Interface substitutions in a minibinder against a Thermotogae MerR-type domain protein

The starting design was a helical minibinder of 64 residues, modelled with its first and third helices against an HTH merR-type domain-containing protein from Thermotogae. All structures and binding changes described here were computed, and none was measured.

Target sequence, possibly a single domain of the protein: MQTGRPVSVQPTKTIPGSFPLQNGFVDISEVARKAGFHCPFMVSRRVWEDVITPDDTARMYGQTESARLWDLMESFRNEALKGRVDKMSFALIVMSGQRRPKLVLLKSHLKEQTDGRRGIVITLPDEN

Starting binder sequence: MDYLTKEVLEEIVEIIQEEGFTDPEDVYELFREHVKTPEQYEDFLSEMRHIIPQIQRLQAMIAA

The predicted pose of the binder on its target:
Amino acid sequence: MQTGRPVSVQPTKTIPGSFPLQNGFVDISEVARKAGFHCPFMVSRRVWEDVITPDDTARMYGQTESARLWDLMESFRNEALKGRVDKMSFALIVMSGQRRPKLVLLKSHLKEQTDGRRGIVITLPDEN
Amino acid sequence: MDYLTKEVLEEIVEIIQEEGFTDPEDVYELFREHVKTPEQYEDFLSEMRHIIPQIQRLQAMIAA
């Protein structure tokens, strides 16, 4: 049964669930909040597609976007606790399509968002 | 951990999963040529304490 909600906004291309894609970034602020970070927290589209989204093999072993996001938050916290908060590189370990752990390097930047708040943006090393 | 290249980090991950290391110091002994200062040494051990459990968890998922 459909509700009578007035959803008149044009459909946006969103990643399923609670992770909408906005201007080339995916907002993961809710996961970050659960991990103790109370600021806007975004990942680039490339990070979402290439790192957070499991391939078919990884899904067969039980990998999910949510589990990988949580691992990203823990890896970010580990590096942030070293006292480098405005920009940093950190490593994330994921299950690869070859049935083995794989290292992925990520970068984070503290960046002013369009609403004037300071937030965290996660990108691949070869993104600006 | 800017003192480690991506290639060295990938080697570290491979060795940890192949050898089954649980002690960060054992990893350090294999890669000590890349660690030059006391600050880097502490950072290296801290990173291994984080990485080793992640590798172990993922390996357990494969074995299950």

Binder M1 rested on target F90 and A91, and helix 1 lay along target P101, L103 and L105. Helix 3 began beside the polar target residues K82, N78 and S75, crossed a hydrophobic patch formed by I93, V94, M95 and P101, and ended near target Y61 and G62. Each mutant was made from, and compared with, the best design so far, termed the parent.

Once L58I was introduced, the design became a much tighter binder in the prediction. Isoleucine met the same target residues as leucine, I93, V94, M95 and P101, while binder Q54 lost a hydrogen bond to target S75. The β-branched side chain may have fitted this hydrophobic patch better, although the contacts alone did not explain the gain. This mutant became the parent.

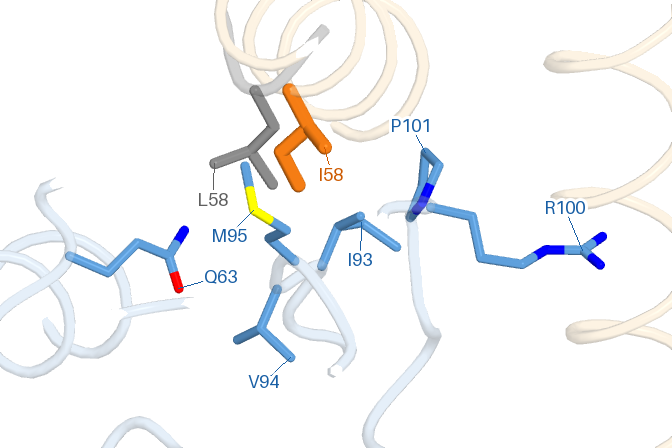
Binder L58I near target I93, V94, M95 and P101, with the old side chain gray, the new one orange and target residues blue. Throughout, dashed lines are the polar contacts of just the one model drawn; the text follows the consensus of the predictions, so the two can differ.

Introducing V13L, Q17A, R57Q and Q59M gave a decline in predicted binding. Binder L13 reached beyond target L103 to I93, P101 and K102, and binder A17 and M59 contacted target P101. However, position 57 lost its salt bridge to target D71, and binder Q54 lost its packing and hydrogen bond with target I93. No single cause could be assigned, and the parent was retained.

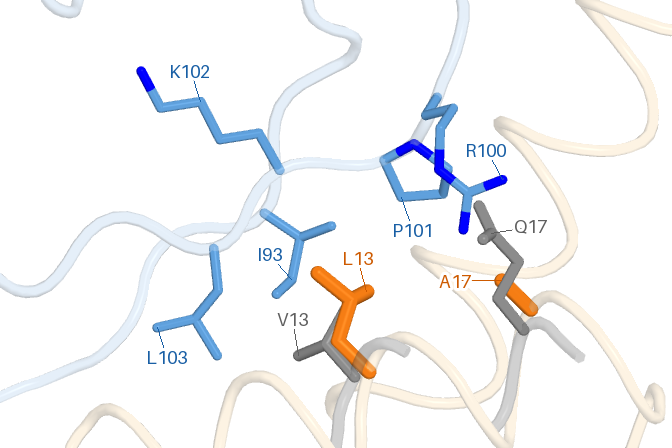
Binder V13L and Q17A near target I93, P101, K102 and L103.

Predicted affinity following E47L and P53R turned out higher. Binder E47 had formed a salt bridge with target K82 but also sat near the like-charged E79, whereas leucine only grazed target N78. Position 53 had no stable contact before or after. Binder M1 gained contacts with target E79 and S89, and binder D2 paired with target R84. Relief of charge repulsion may have contributed, though neither substitution was tested alone. Both were carried forward.

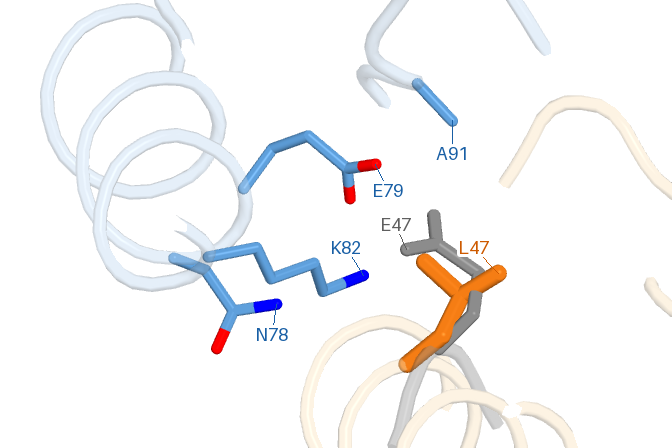
Binder E47L near target N78, E79 and K82.

With M1K and Q17Y, the binder was predicted to hold the target far less tightly. Methionine had lain against target E79, S89, F90 and A91. Lysine exchanged that packing for a salt bridge to E79 and brought its charge close to target K82. Binder Y17 kept the contact with target P101 and added R100. Loss of the nonpolar methionine contacts was a plausible cause, and the mutant was discarded.

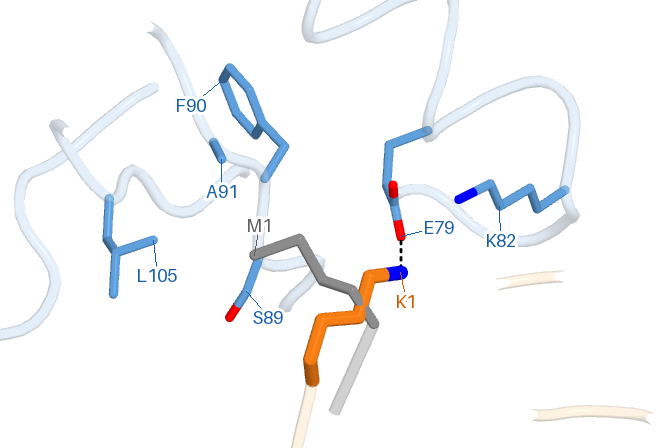
Binder M1K near target E79, K82, F90 and A91.

Once E14D, H50V, I51M and M61Q were introduced, modelled binding became tighter. Binder Q61 replaced methionine packing with hydrogen bonds to target Q63 and the G62 backbone, suggesting that an amide suited this loop. Binder V50 lost histidine's hydrogen bond to target S75 but stayed against E74 and N78, and binder R53 gained a salt bridge to target E74. Position 14 gave up its salt bridge to target R100, and position 51 most of its contact with target I93. Their individual effects were unresolved, and all four entered the parent.

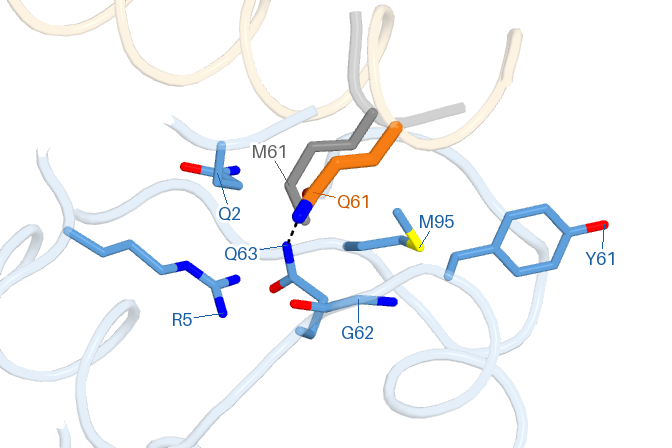
Binder M61Q near target G62, Q63 and M95.

Introducing V50F and I62F produced a steep decline in computed binding. Binder F50 added contact with target S75, while binder F62 left target R99 for Y61 and Q63. Binder S46 and R53 lost their polar links to target N78 and E74, respectively. The rings may have been too bulky for helix 3 to sit as before, and neither was kept.

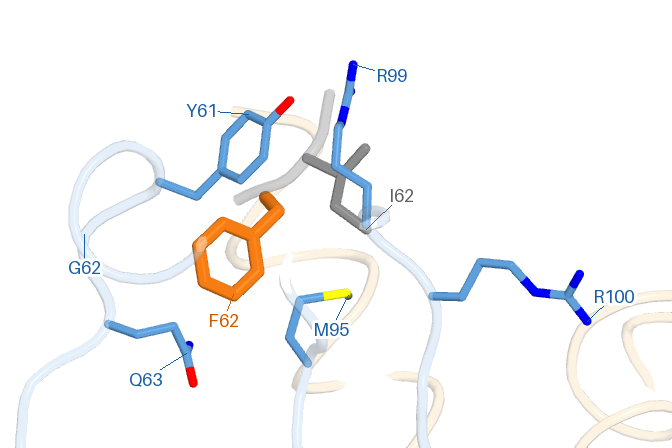
Binder I62F near target Y61, Q63, M95 and R99.

Computed affinity following E10V was essentially unchanged. Glutamate had rested against target L103, which valine scarcely reached, so that contact probably contributed little. The parent kept E10.

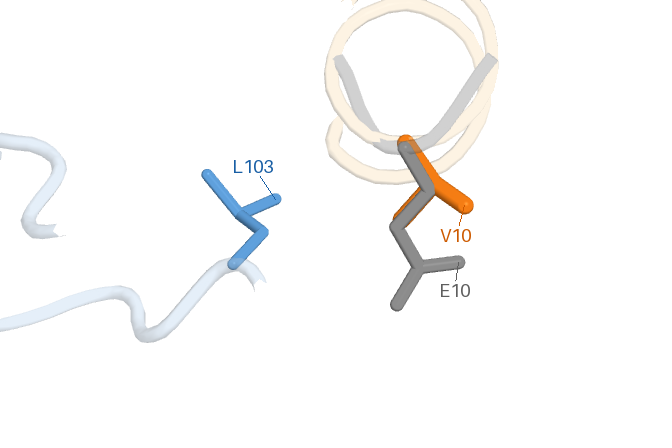
Binder E10V near target L103.

With R57N, the modelled binder appeared to bind about as tightly as the parent. The shorter, neutral asparagine lost the salt bridge to target D71, implying that this ion pair was dispensable. The substitution was not adopted.

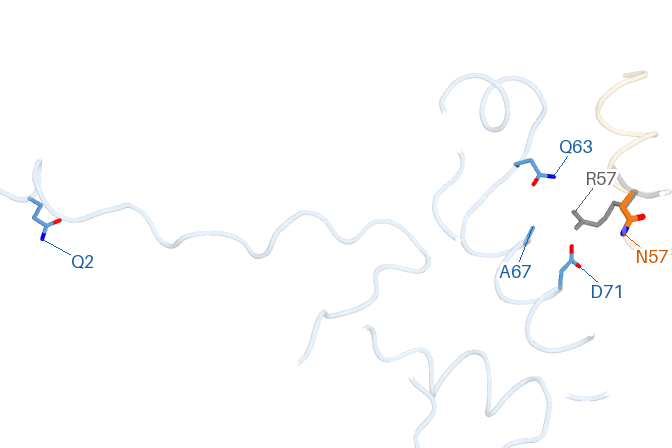
Binder R57N near target Q63, A67 and D71.

Once E10A and D43A were introduced, predicted binding became neither tighter nor weaker. Binder A10 only brushed target L103. Binder A43 still touched target K82 but lost both the salt bridge to it and the repulsion from target E79, effects that may have cancelled. The parent stood.

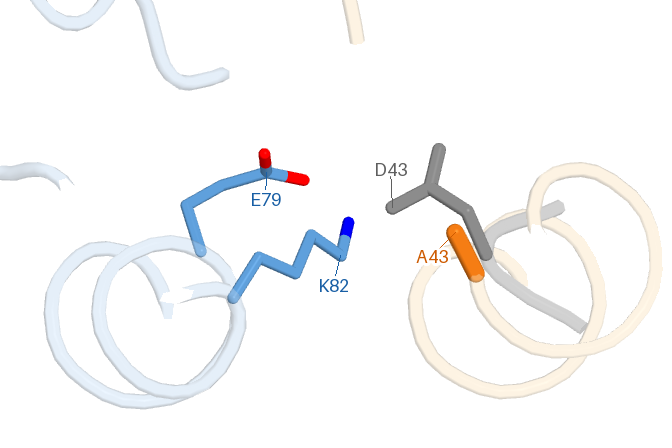
Binder D43A near target E79 and K82.

Introducing S46D and R53M gave no appreciable shift in predicted binding. Position 46 lost its hydrogen bond to target N78, and positions 53 and 54 lost their links to target E74. These polar contacts may have offered little advantage over hydration. Neither substitution was retained.

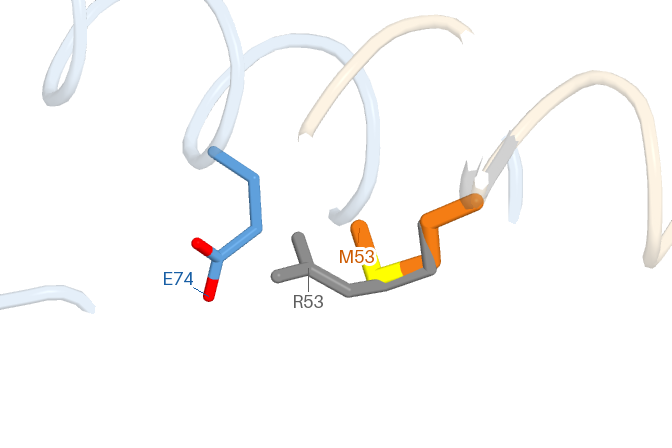
Binder R53M near target E74.

Predicted affinity following L9F, R49S, M51Y and Q54L turned out far lower. The mutant could not be placed reliably on the target, so its contacts were unknown. In the parent, L9 had touched target L103, M51 had grazed target I93, and R49 had no regular partner. Binder Q54 had hydrogen bonded to target E74, S75 and the backbones of D71 and I93. A leucine side chain cannot make these bonds, though crowding by the new rings was also possible. The mutant was dropped.

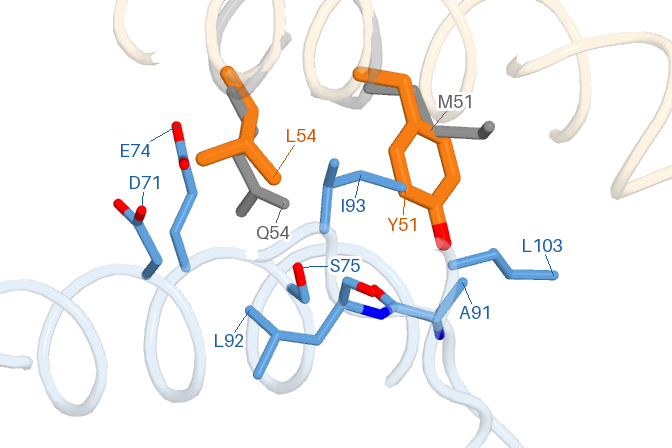
Binder Q54L and M51Y, laid onto the parent's pose, near target D71, E74, S75 and I93.

With D43W, Q54I, I55Y and I62Q, the binder was computed to bind much less tightly. Binder I54 touched target D71 but made none of glutamine's hydrogen bonds. Binder Y55 shifted from target I93 to M95, and binder I58 lost target I93 and V94. Binder W43 traded its salt bridge for packing against target L81 and K82, and binder Q62 left target M95 and R99 for Y61. Disruption around positions 54 to 58 seemed a likely cause, and the parent was kept.

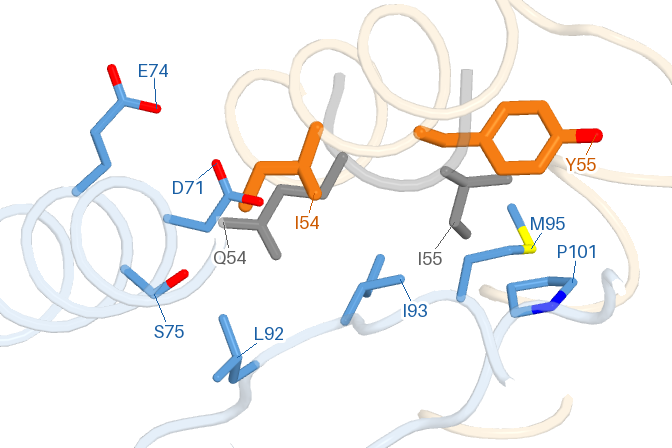
Binder Q54I and I55Y near target D71, S75, I93, M95 and P101.

Once R57K was introduced, the design was predicted to be neither a tighter nor a weaker binder. Lysine preserved the positive charge and the salt bridge to target D71. Arginine remained in the parent.

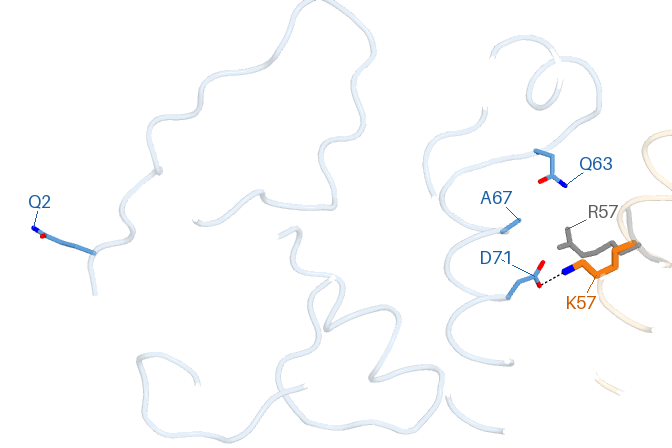
Binder R57K near target Q63, A67 and D71.

Introducing V50Q, R57N, I58Y and Q61N led to a large decline in modelled binding. Binder Y58 met target Q63 and M95 but no longer I93, V94 or P101, and the shorter N61 lost the hydrogen bonds to the target loop. New bonds from binder Q50 to target S75, N78 and A91 did not compensate. Since R57N alone had been neutral, the losses at positions 58 and 61 were the likelier explanation. The mutant was set aside.

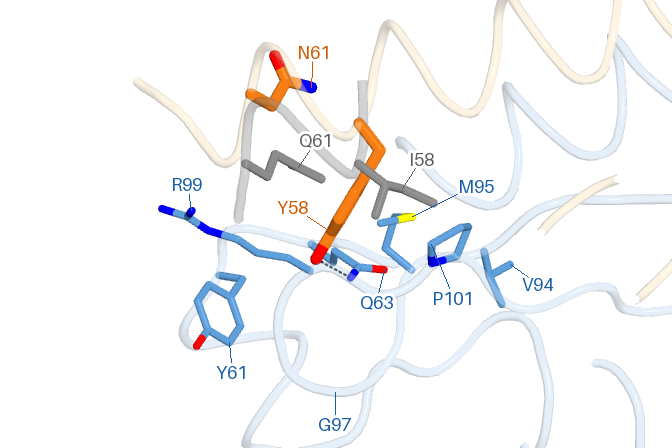
Binder I58Y and Q61N near target Q63, V94, M95 and P101.

Computed affinity following R53H and I62Y turned out lower. Binder H53 replaced the salt bridge to target E74 with a hydrogen bond. Binder Y62 kept target M95 and R99 and added Y61 and R100, including a bond to the R100 backbone. Because losing the E74 salt bridge had been tolerated earlier, suspicion fell on the tyrosine, although its contacts did not explain a penalty. The parent was unchanged.

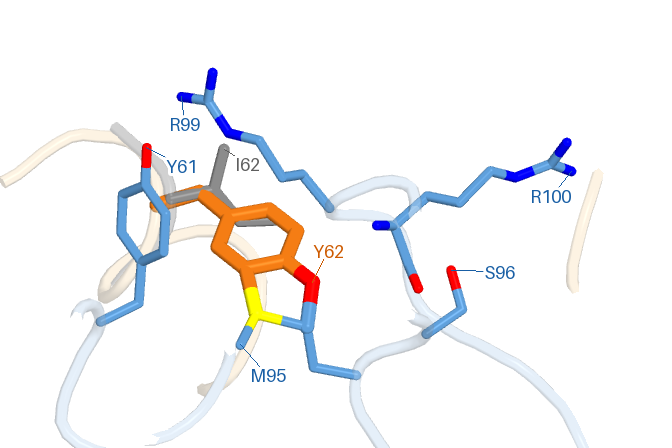
Binder I62Y near target Y61, M95, R99 and R100.

With V50H, R53Y, Q61Y and I62Y, the binder appeared to bind far less tightly in the model. Binder H50, Y53 and Y62 hydrogen bonded to target S75, E74 and the R100 backbone, respectively. However, tyrosine at binder position 61 lay against target G62, Q63 and M95 without glutamine's hydrogen bonds, and binder Q54 lost its bond to target E74. These losses may have added to a cost of bulk at position 62. None of the four was kept.

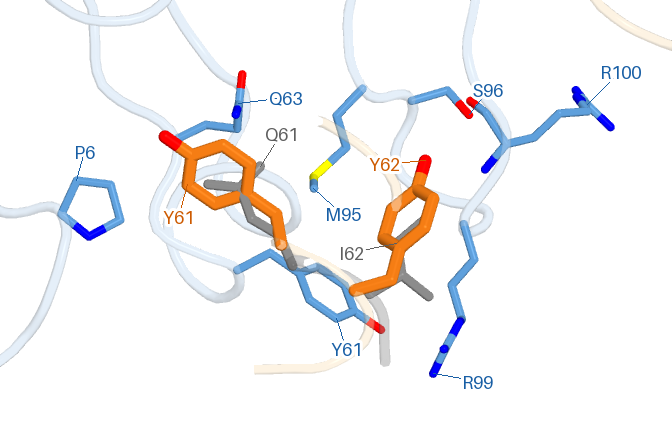
Binder I62Y and Q61Y near target Y61, Q63, M95, R99 and R100.

Once Q40E, Y41K, Q56N and R57K were introduced, expected binding stayed about the same. Binder positions 40, 41 and 56 had no persistent target contact in either form, and K57 still paired with target D71, which probably explained the tolerance. The parent was retained.

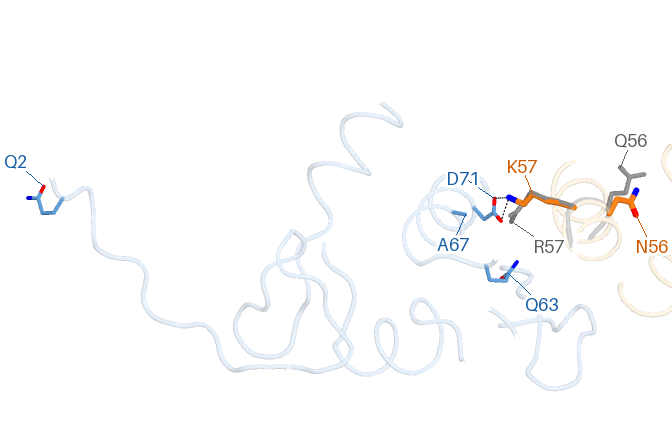
Binder R57K and Q56N near target Q63, A67 and D71.

Introducing D14E brought no real shift in computed binding. Aspartate had only grazed target R100, and the restored glutamate found no lasting partner, suggesting that E14D had mattered little in the earlier gain. The parent kept D14.

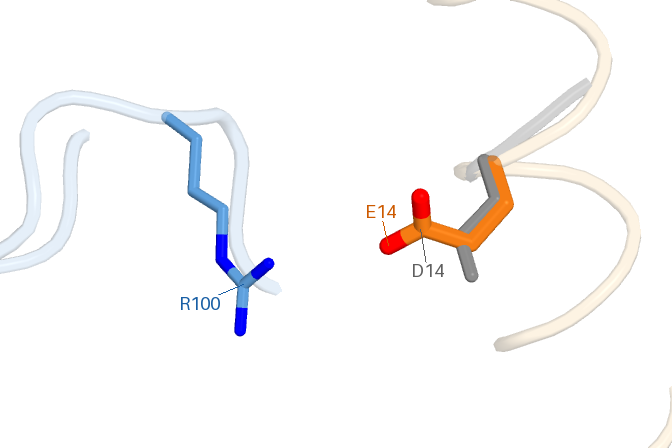
Binder D14E near target R100.

Predicted affinity following Q17V and R49E turned out about the same. Valine maintained the contact with target P101, and the charge reversal at position 49 involved no stable target contact. Neither was adopted.

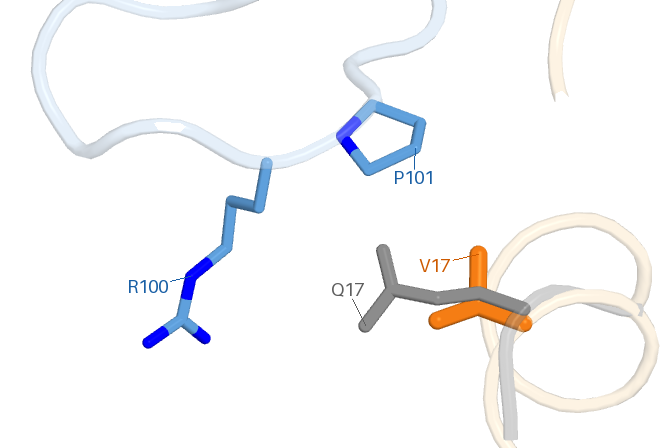
Binder Q17V near target R100 and P101.

The best design overall was the fifth mutant, which carried E14D, E47L, H50V, I51M, P53R, L58I and M61Q. It was predicted to bind far better than the starting design, through a confidently modelled interface.

Final binder sequence: MDYLTKEVLEEIVDIIQEEGFTDPEDVYELFREHVKTPEQYEDFLSLMRVMIRQIQRIQAQIAA

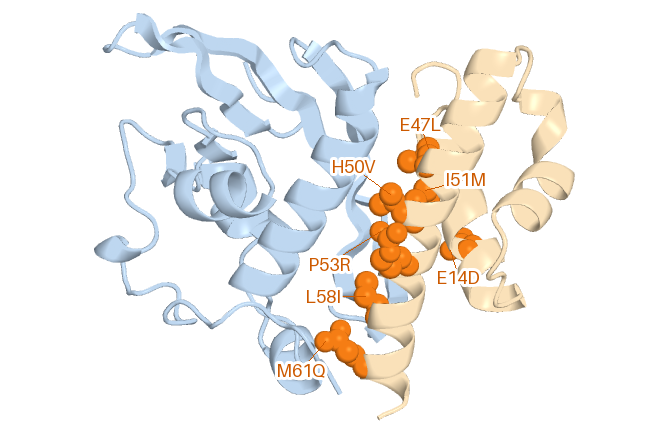
The final complex, with the target pale blue, the binder pale orange and side chains that differ from the start as orange spheres.

Overall, the predictions favored an interface carried by the end of binder helix 3. The clearest preference, and the only gain traced to one substitution, was isoleucine at position 58 against target I93, V94, M95 and P101. Combined mutants also pointed to glutamine at 54 for hydrogen bonds spanning the target helix and strand, glutamine at 61 for the target G62–Q63 loop, compact aliphatic side chains at 55 and 62, and methionine at 1 against target F90 and A91. Salt bridges from binder positions 43, 53 and 57 appeared optional. The predictions argued against designs with lysine at 1, a hydrophobic residue at 54, or aromatic rings at 55, 58, 61 or 62, even where those rings added contacts, although each was seen only alongside other substitutions.